# Antibody Fv changes at the surface of a Paenibacillus DUF4258 protein

A glutamine at the end of a helix, contacted by both chains of the starting antibody Fv, was the most distinctive residue of this site. The target was a DUF4258 domain-containing protein from Paenibacillus, possibly a single domain of it. All structures and effects described here were computed, and none has been confirmed by experiment.

Target sequence: MTHEPLSTDTLLTLIPQLALQGNIILSSHAEQRLTQPDRNFTFERLQFILKHPMNITPEWDDERKVYKYKVKGFNKRHAVVSLIISNTYIKVVTVF

Starting design: VH: QVQLQQSGPELVRPGASVKMSCKASGYTFTESFMHWVKQRPGQALEWIGMIFPGYDKITLNQKFRGKATLNVDKSSNTAYMQLSSLTSEDSAVYYCARVALNSAYWGQGTTLTVSS VL: DIQMTQSPASLSASVGETVTITCRASENIDEYLTWYQQKQGKSPQLLVYNANNLGEGVPSRFSGSGSGTQFSLKINSLQPEDFGGYFCQHVSPRTRTFGGGTKLEVK

Here is the predicted structure of the unmutated complex.
Amino acid sequence: MTHEPLSTDTLLTLIPQLALQGNIILSSHAEQRLTQPDRNFTFERLQFILKHPMNITPEWDDERKVYKYKVKGFNKRHAVVSLIISNTYIKVVTVF
Amino acid sequence: QVQLQQSGPELVRPGASVKMSCKASGYTFTESFMHWVKQRPGQALEWIGMIFPGYDKITLNQKFRGKATLNVDKSSNTAYMQLSSLTSEDSAVYYCARVALNSAYWGQGTTLTVSS
Amino acid sequence: DIQMTQSPASLSASVGETVTITCRASENIDEYLTWYQQKQGKSPQLLVYNANNLGEGVPSRFSGSGSGTQFSLKINSLQPEDFGGYFCQHVSPRTRTFGGGTKLEVK
Repeated sequence: MTHEPLSTDTLLTLIPQLALQGNIILSSHAEQRLTQPDRNFTFERLQFILKHPMNITPEWDDERKVYKYKVKGFNKRHAVVSLIISNTYIKVVTVF
Repeated sequence: QVQLQQSGPELVRPGASVKMSCKASGYTFTESFMHWVKQRPGQALEWIGMIFPGYDKITLNQKFRGKATLNVDKSSNTAYMQLSSLTSEDSAVYYCARVALNSAYWGQGTTLTVSS
Repeated sequence: DIQMTQSPASLSASVGETVTITCRASENIDEYLTWYQQKQGKSPQLLVYNANNLGEGVPSRFSGSGSGTQFSLKINSLQPEDFGGYFCQHVSPRTRTFGGGTKLEVK
């Protein structure tokens, strides 16, 4: 199969729908970032970004041989997440 | 085609434990959540929890903490739920379900009867 | 805890009629609502996800609407196979809450 990035139109539909259904997996790194007391970035804030993606930039991950997607939320610097996405779940790789 | 085959009906005594199974086929077992749902006769559905087999991530309804334990066997594509300290309130049909974005695939249900 | 109140609890209608079932949330849940059909003795079937999107293979006579706290499932031109139970469900990453259900019976 060819590894083409998902289109922006597909991602704008897919991301909020998977997130609304709770089909989200957090990496250990993302979990640590969401629980750090000196960061103002909560799970609720993560869900808001995924419900309202404003900007989506594909990035090829050569190590994993998949595309990741940087998603910006409506309101913020440091409200960017890097996702691996399938038709059945979202993996949050990094929270900035 | 997605199929979920659940284990057969169970008749058990109060205080015992029971373990029921849900064998999956037709999709990649490790890349989708498996849900468990309770339905008592004539009552609404009640969500027990879910497990993501690929990362062994479990989310339980707080009502079922201490009651339900979720596991998977990835080599057989089978999800398991164990219910402990059974009472008559646990008598119900229990469903496993794989929920995709625009579709849901449910097992046929396992009937549990807790009787003295 | 979010409560889902579904009405009516039962409804009688004839083939060819149009019916509406409602679901109310105790607080704002945006569009995070799913509708299921469950025929007697059977497992549930998905009808509508995210308030207004039809599930795969669901006939177009079904439609969902609403957001916030008030939601509706509409069934146009009832068919014999549409009689049975209907449940709404609030969906979130931490929990799922079902409504009490509506039994749709033939008149």

Numbering is sequential along each chain. Binder residues are marked VH or VL, and unmarked residues belong to the target. Around that glutamine, Gln21, VH covered strand residues Ile25, Tyr89 and Lys91, while VL faced helical residues Leu20, Phe43, Gln47 and Lys51. Each candidate was compared with the baseline, the best design so far, and its changes were carried forward only if predicted to be beneficial.

## 1. VH Ser32Pro

VH Ser32Pro was predicted to be strongly deleterious. The CDR-H1 serine had only grazed Thr88, but its neighbor VH Glu31 made a backbone hydrogen bond to that residue. The candidate could not be placed reliably on the target. Proline restricts the backbone and may have distorted this loop.

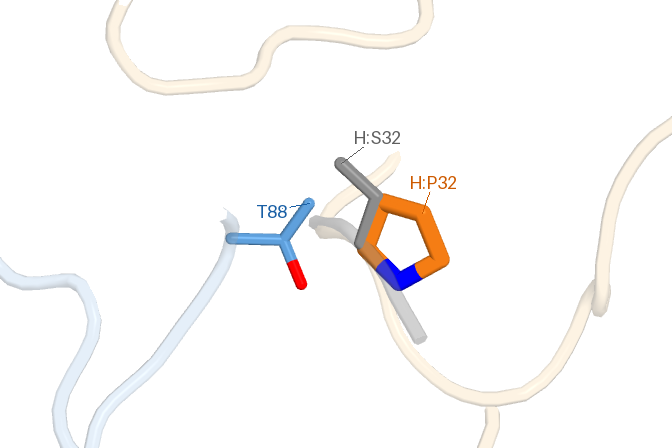
VH Ser32Pro near Thr88, with the old side chain in gray, the new one in orange and target residues in blue. These views use one predicted model apiece and draw its polar contacts as dashes; the discussion ignores those that don't recur across predictions.

## 2. VH Lys57Val + VH Leu101Gln

Together, VH Lys57Val + VH Leu101Gln were predicted to be severely deleterious. In CDR-H2, the lysine had lain against Ile25 and formed a salt bridge with target Glu31. In CDR-H3, the leucine had rested on Gln17 and Leu18, with its backbone hydrogen-bonded to Gln21. No dependable complex emerged, and the loss of charge could not be separated from the loss of a hydrophobic side chain.

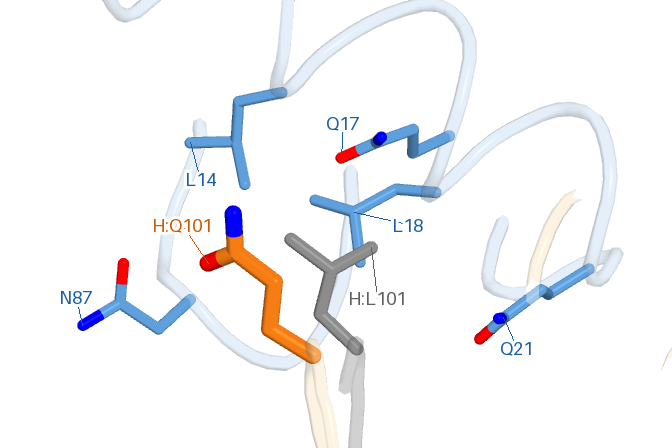
VH Leu101Gln, overlaid on the baseline pose, with Leu14, Gln17, Leu18, Gln21 and Asn87.

## 3. VL Asp30Leu

The prediction for VL Asp30Leu was deleterious. This CDR-L1 aspartate had formed a salt bridge with Lys51, which leucine cannot do. The candidate's binding mode was uncertain, but loss of the charge pair was a plausible cause.

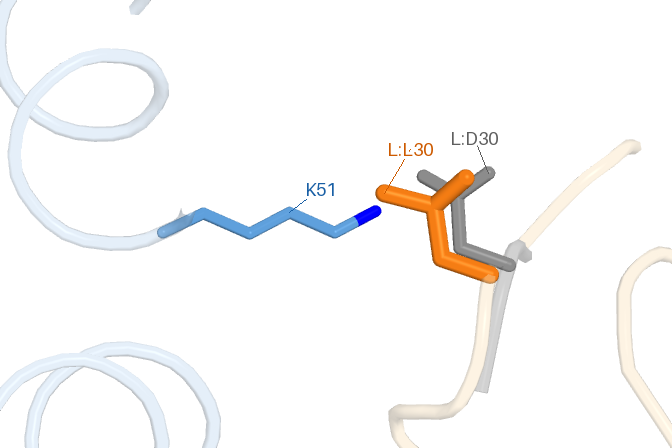
VL Asp30Leu, overlaid on the baseline pose, with Lys51.

## 4. VH Tyr55Glu

VH Tyr55Glu was predicted to be neutral. The CDR-H2 tyrosine had contacted Ile25 and Lys91 and hydrogen-bonded to the latter. Glutamate gave up Ile25 but formed a salt bridge with Lys91, perhaps an even trade. Elsewhere, VL Asn50 gained contacts with Gln17 and Leu20, while VL Tyr32 lost its hydrogen bond to Lys51.

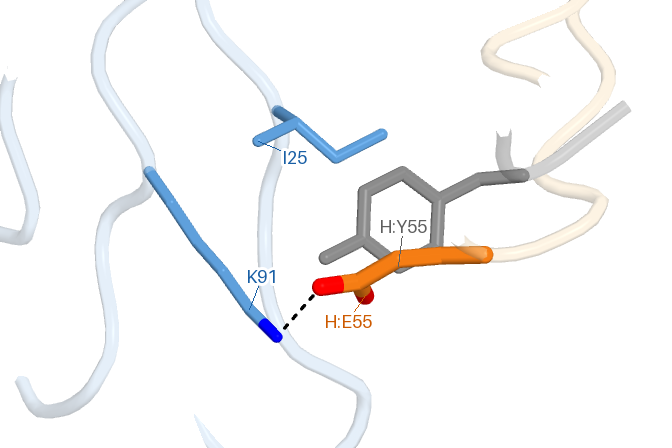
VH Tyr55Glu with Ile25 and Lys91.

## 5. VH Phe52Tyr

A deleterious effect was predicted for VH Phe52Tyr. The CDR-H2 phenylalanine had sat against Ile25 and Tyr89, and the candidate gave no trustworthy pose. The added hydroxyl may have lacked room or a polar partner on this hydrophobic patch.

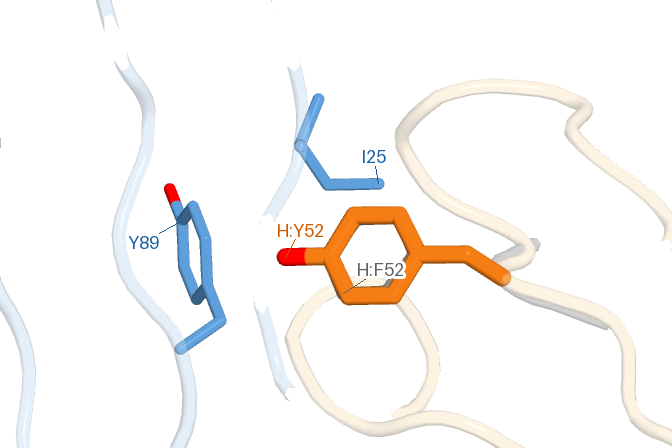
VH Phe52Tyr, overlaid on the baseline pose, with Ile25 and Tyr89.

## 6. VL Ser92Arg

VL Ser92Arg was predicted to be deleterious. The CDR-L3 serine had made only marginal contact with Leu20, and the arginine candidate had no well-defined placement. So faint a contact did not explain the result, although extra positive charge may have been unfavorable on the side facing Lys51.

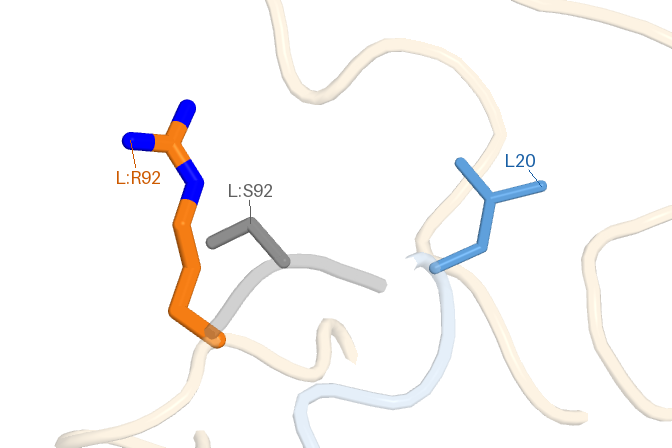
VL Ser92Arg with Leu20.

## 7. VL Glu31Leu + VL Tyr32Asn

VL Glu31Leu + VL Tyr32Asn were jointly predicted to be beneficial, and the candidate became the baseline. The CDR-L1 glutamate had made no steady contact, whereas leucine lay against Leu20. Asparagine kept the tyrosine's contact with Leu20 but, in this model, not those with Lys51.

Nearby, VL Asn50 gained contact with Leu20 and a hydrogen bond to the Gln17 backbone, and VL Pro93 reached Ile24. Better burial of Leu20 was a likely explanation, though neither change could be credited alone.

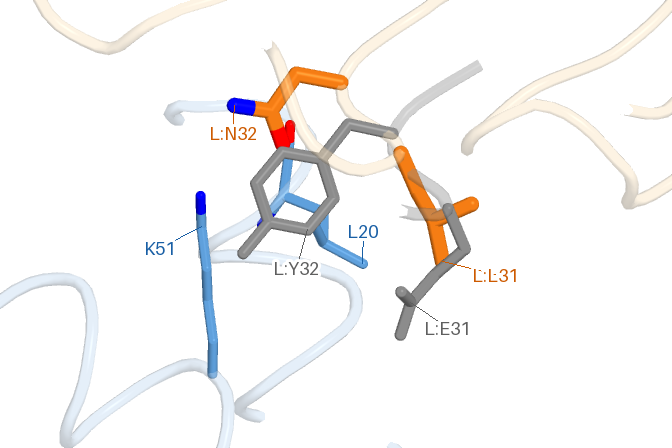
VL Glu31Leu + VL Tyr32Asn with Leu20 and Lys51.

## 8. VL Asn50Glu

For VL Asn50Glu, the predicted effect was strongly deleterious. The CDR-L2 asparagine had touched Leu20 and hydrogen-bonded to the Gln17 backbone. The candidate's pose was unreliable. Glutamate is longer and cannot donate a side-chain hydrogen bond, so it probably suited neither a backbone carbonyl nor the adjacent leucine.

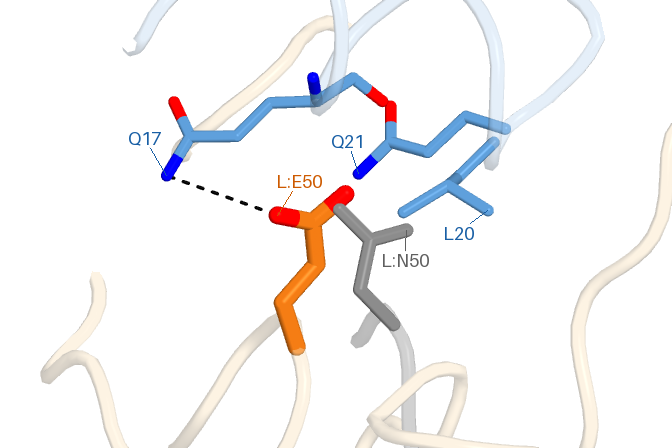
VL Asn50Glu with Gln17, Leu20 and Gln21.

## 9. VL Arg94Asn + VL Arg96Ser

The combination VL Arg94Asn + VL Arg96Ser was predicted to be highly deleterious. In CDR-L3, VL Arg94 had leaned on Phe43 and VL Arg96 had hydrogen-bonded to the Gln21 backbone. No credible complex was obtained. The shorter side chains may have been unable to reach these partners, but their separate effects were unresolved.

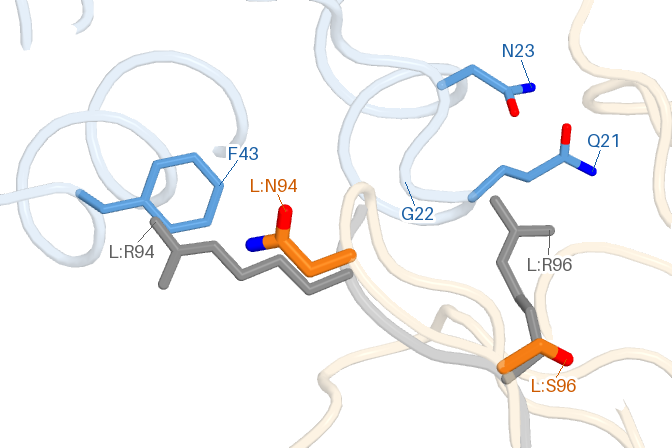
VL Arg94Asn + VL Arg96Ser, overlaid on the baseline pose, with Gln21, Gly22, Asn23 and Phe43.

## 10. VL Ser92Glu

VL Ser92Glu was predicted to be neutral. In this baseline the serine only brushed Gly22, and glutamate made similarly faint contact with Gly22 and Gln47. VH Leu101 also picked up contact with Leu18. The acid was apparently tolerated but found no strong partner.

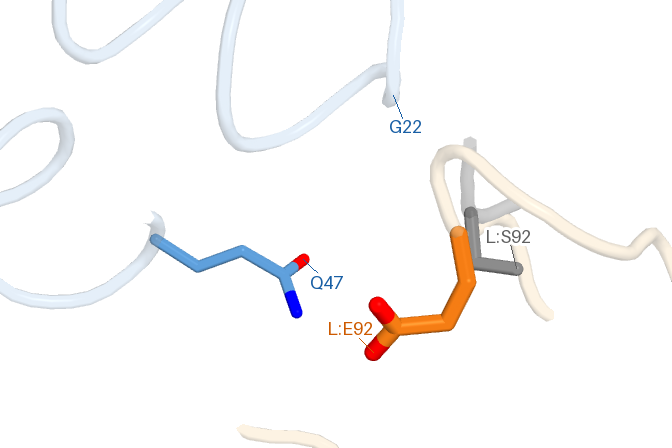
VL Ser92Glu with Gly22 and Gln47.

## 11. VH Lys57Pro

Predictions classed VH Lys57Pro as deleterious. The salt bridge with target Glu31 disappeared, and proline scarcely reached Ile25. VL Pro93 lost contact with Ile24, although VH Leu101 gained Leu18. Proline seemed to remove a useful interaction while offering little in return.

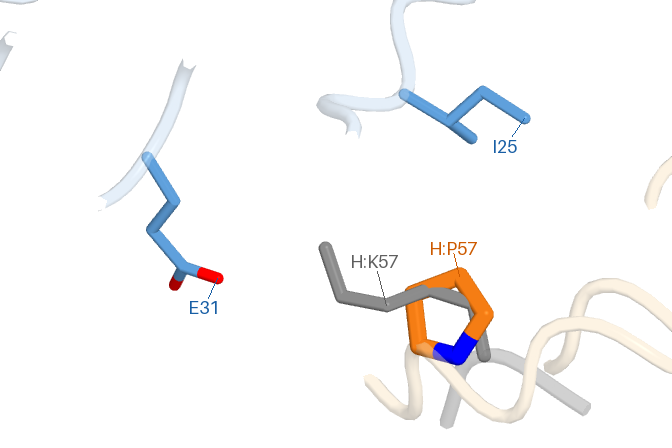
VH Lys57Pro with target Ile25 and Glu31.

## 12. VL Arg96Asp

VL Arg96Asp was predicted to be severely deleterious. The arginine had hydrogen-bonded to the Gln21 backbone, and without it the complex could not be modeled with confidence. Backbone carbonyls at a helix end tend to favor donors and positive charge, and aspartate offers neither. This agreed with candidate 9 and showed that changing this arginine alone was enough for a large predicted loss.

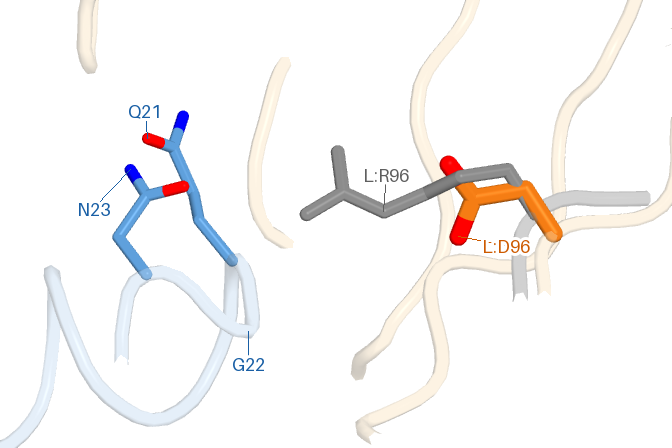
VL Arg96Asp, overlaid on the baseline pose, with Gln21, Gly22 and Asn23.

## 13. VL Asp30Arg

VL Asp30Arg had a deleterious predicted effect. Arginine lost the salt bridge to Lys51 and only skimmed Leu20. The wider interface shifted as well: VL Leu31 left Leu20, VH Lys57 lost target Glu31, and the VH Leu101 backbone bonded to the Asn87 backbone instead of Gln21. Together with candidate 3, this suggested that an acid was preferred opposite Lys51.

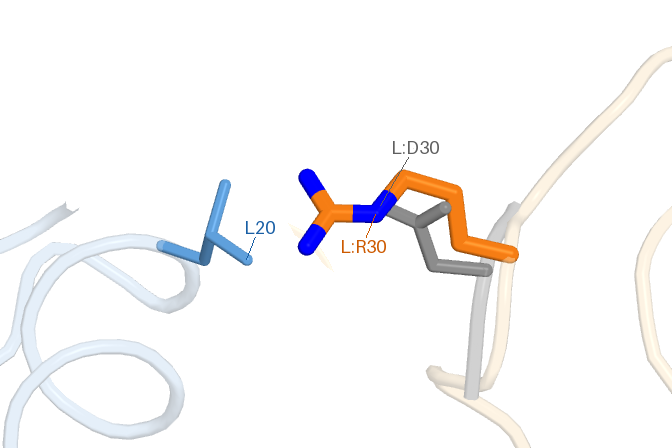
VL Asp30Arg with Leu20, showing the baseline binder overlaid on the candidate's pose.

## 14. VL Ser92Tyr

A neutral effect was predicted for VL Ser92Tyr. Like serine, tyrosine only grazed Gly22, while VL Pro93 lost contact with Ile24 and VL Arg94 with Phe43. Since a large ring was tolerated, bulk alone seemed unlikely to explain candidate 6, although that was made on an earlier baseline.

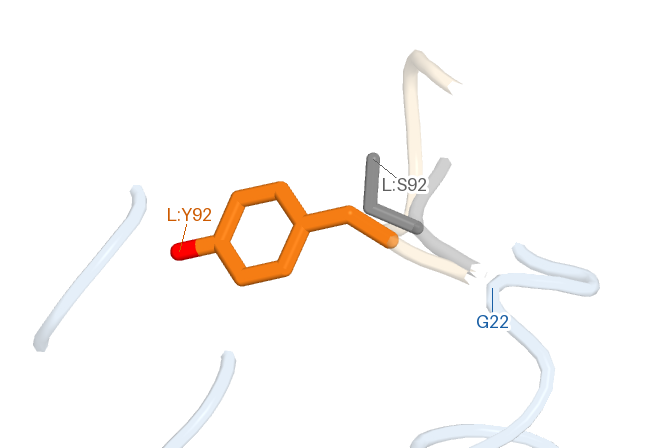
VL Ser92Tyr with Gly22.

## 15. VH Lys57Tyr

VH Lys57Tyr was predicted to be beneficial and was carried forward. In place of the salt bridge with target Glu31, tyrosine lay against Ile25 and Leu26 and hydrogen-bonded to the Leu26 backbone. VH Tyr55 also gained contact with Tyr89, and VL Arg96 a hydrogen bond to the Gly22 backbone. A ring bearing a hydroxyl appeared to suit this strand better than a flexible charged chain, serving both its nonpolar side chains and its polar backbone.

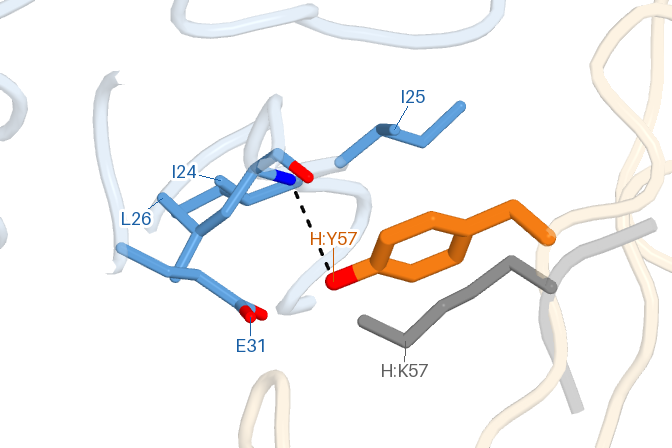
VH Lys57Tyr with target Ile24, Ile25, Leu26 and Glu31.

## 16. VH Tyr57Gln + VL Leu31Phe

In combination, VH Tyr57Gln + VL Leu31Phe were predicted to be deleterious. Glutamine kept contact with Ile25 but lost Leu26, including the backbone hydrogen bond, while phenylalanine met Leu20 as leucine had. The contacts recently gained by VH Tyr55 and VL Arg96 disappeared, although VH Glu31 touched Tyr89. The pattern pointed toward loss of the tyrosine, but a cost from the phenylalanine could not be excluded.

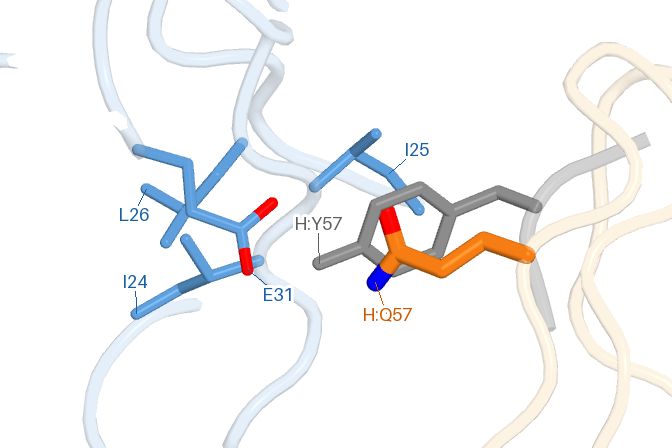
VH Tyr57Gln with target Ile24, Ile25, Leu26 and Glu31.

## 17. VL Asn32Ser

The prediction for VL Asn32Ser was beneficial, making this candidate the baseline. In the preceding baseline, asparagine had touched Leu20 and hydrogen-bonded to Lys51. Serine instead bonded to the Leu20 backbone, and VL Asp30 gained contact with Leu20 while keeping its salt bridge. The smaller side chain may have let CDR-L1 settle closer to the helix.

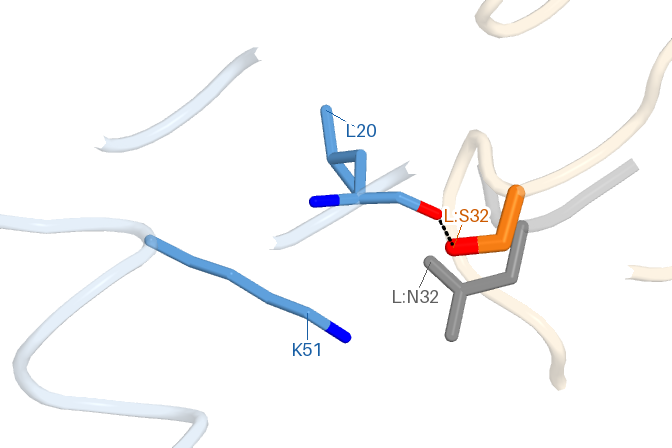
VL Asn32Ser with Leu20 and Lys51.

## Final design and preferences of the site

Candidate 17 was the best design overall. Relative to the start it carried VH Lys57Tyr + VL Glu31Leu + VL Tyr32Ser, which together were predicted to be strongly beneficial and gave a confidently modeled interface.

Final design: VH: QVQLQQSGPELVRPGASVKMSCKASGYTFTESFMHWVKQRPGQALEWIGMIFPGYDYITLNQKFRGKATLNVDKSSNTAYMQLSSLTSEDSAVYYCARVALNSAYWGQGTTLTVSS VL: DIQMTQSPASLSASVGETVTITCRASENIDLSLTWYQQKQGKSPQLLVYNANNLGEGVPSRFSGSGSGTQFSLKINSLQPEDFGGYFCQHVSPRTRTFGGGTKLEVK

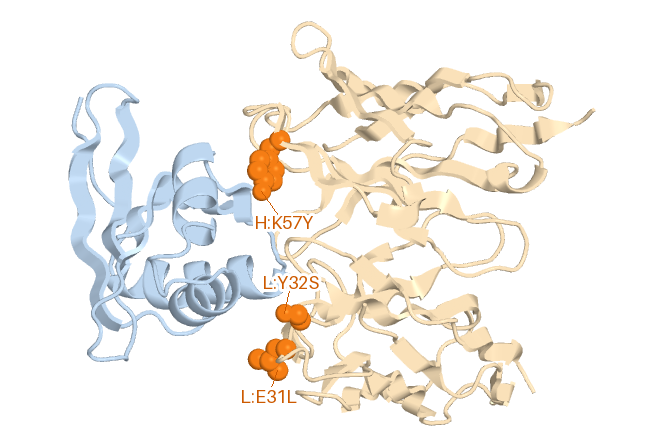
The final complex, with the target in pale blue, the binder in pale orange and side chains that differ from the start as orange spheres.

On the helical side, the predictions favored enclosing Leu20, with leucine at VL 31 and a small polar serine at VL 32, and pairing Lys51 with aspartate at VL 30. They also favored hydrogen-bond donors toward the target backbone: VL Asn50 at Gln17, and VL Arg96 at Gln21 and Gly22. VH Leu101 and VL Arg94 contacted Gln21 and Phe43, respectively, but were never changed alone.

On the strands, the predictions favored aromatic cover for Ile25 and Tyr89, with phenylalanine at VH 52 and a tyrosine at VH 57 that reached the Leu26 backbone. VH 55 accepted tyrosine or glutamate opposite Lys91, and the peripheral VL 92 accepted serine, glutamate or tyrosine.

The predictions disfavored acids at VL 50 and VL 96, loss of the acid at VL 30, arginine at VL 92, a hydroxyl on the VH 52 ring, and proline at VH 32 or VH 57.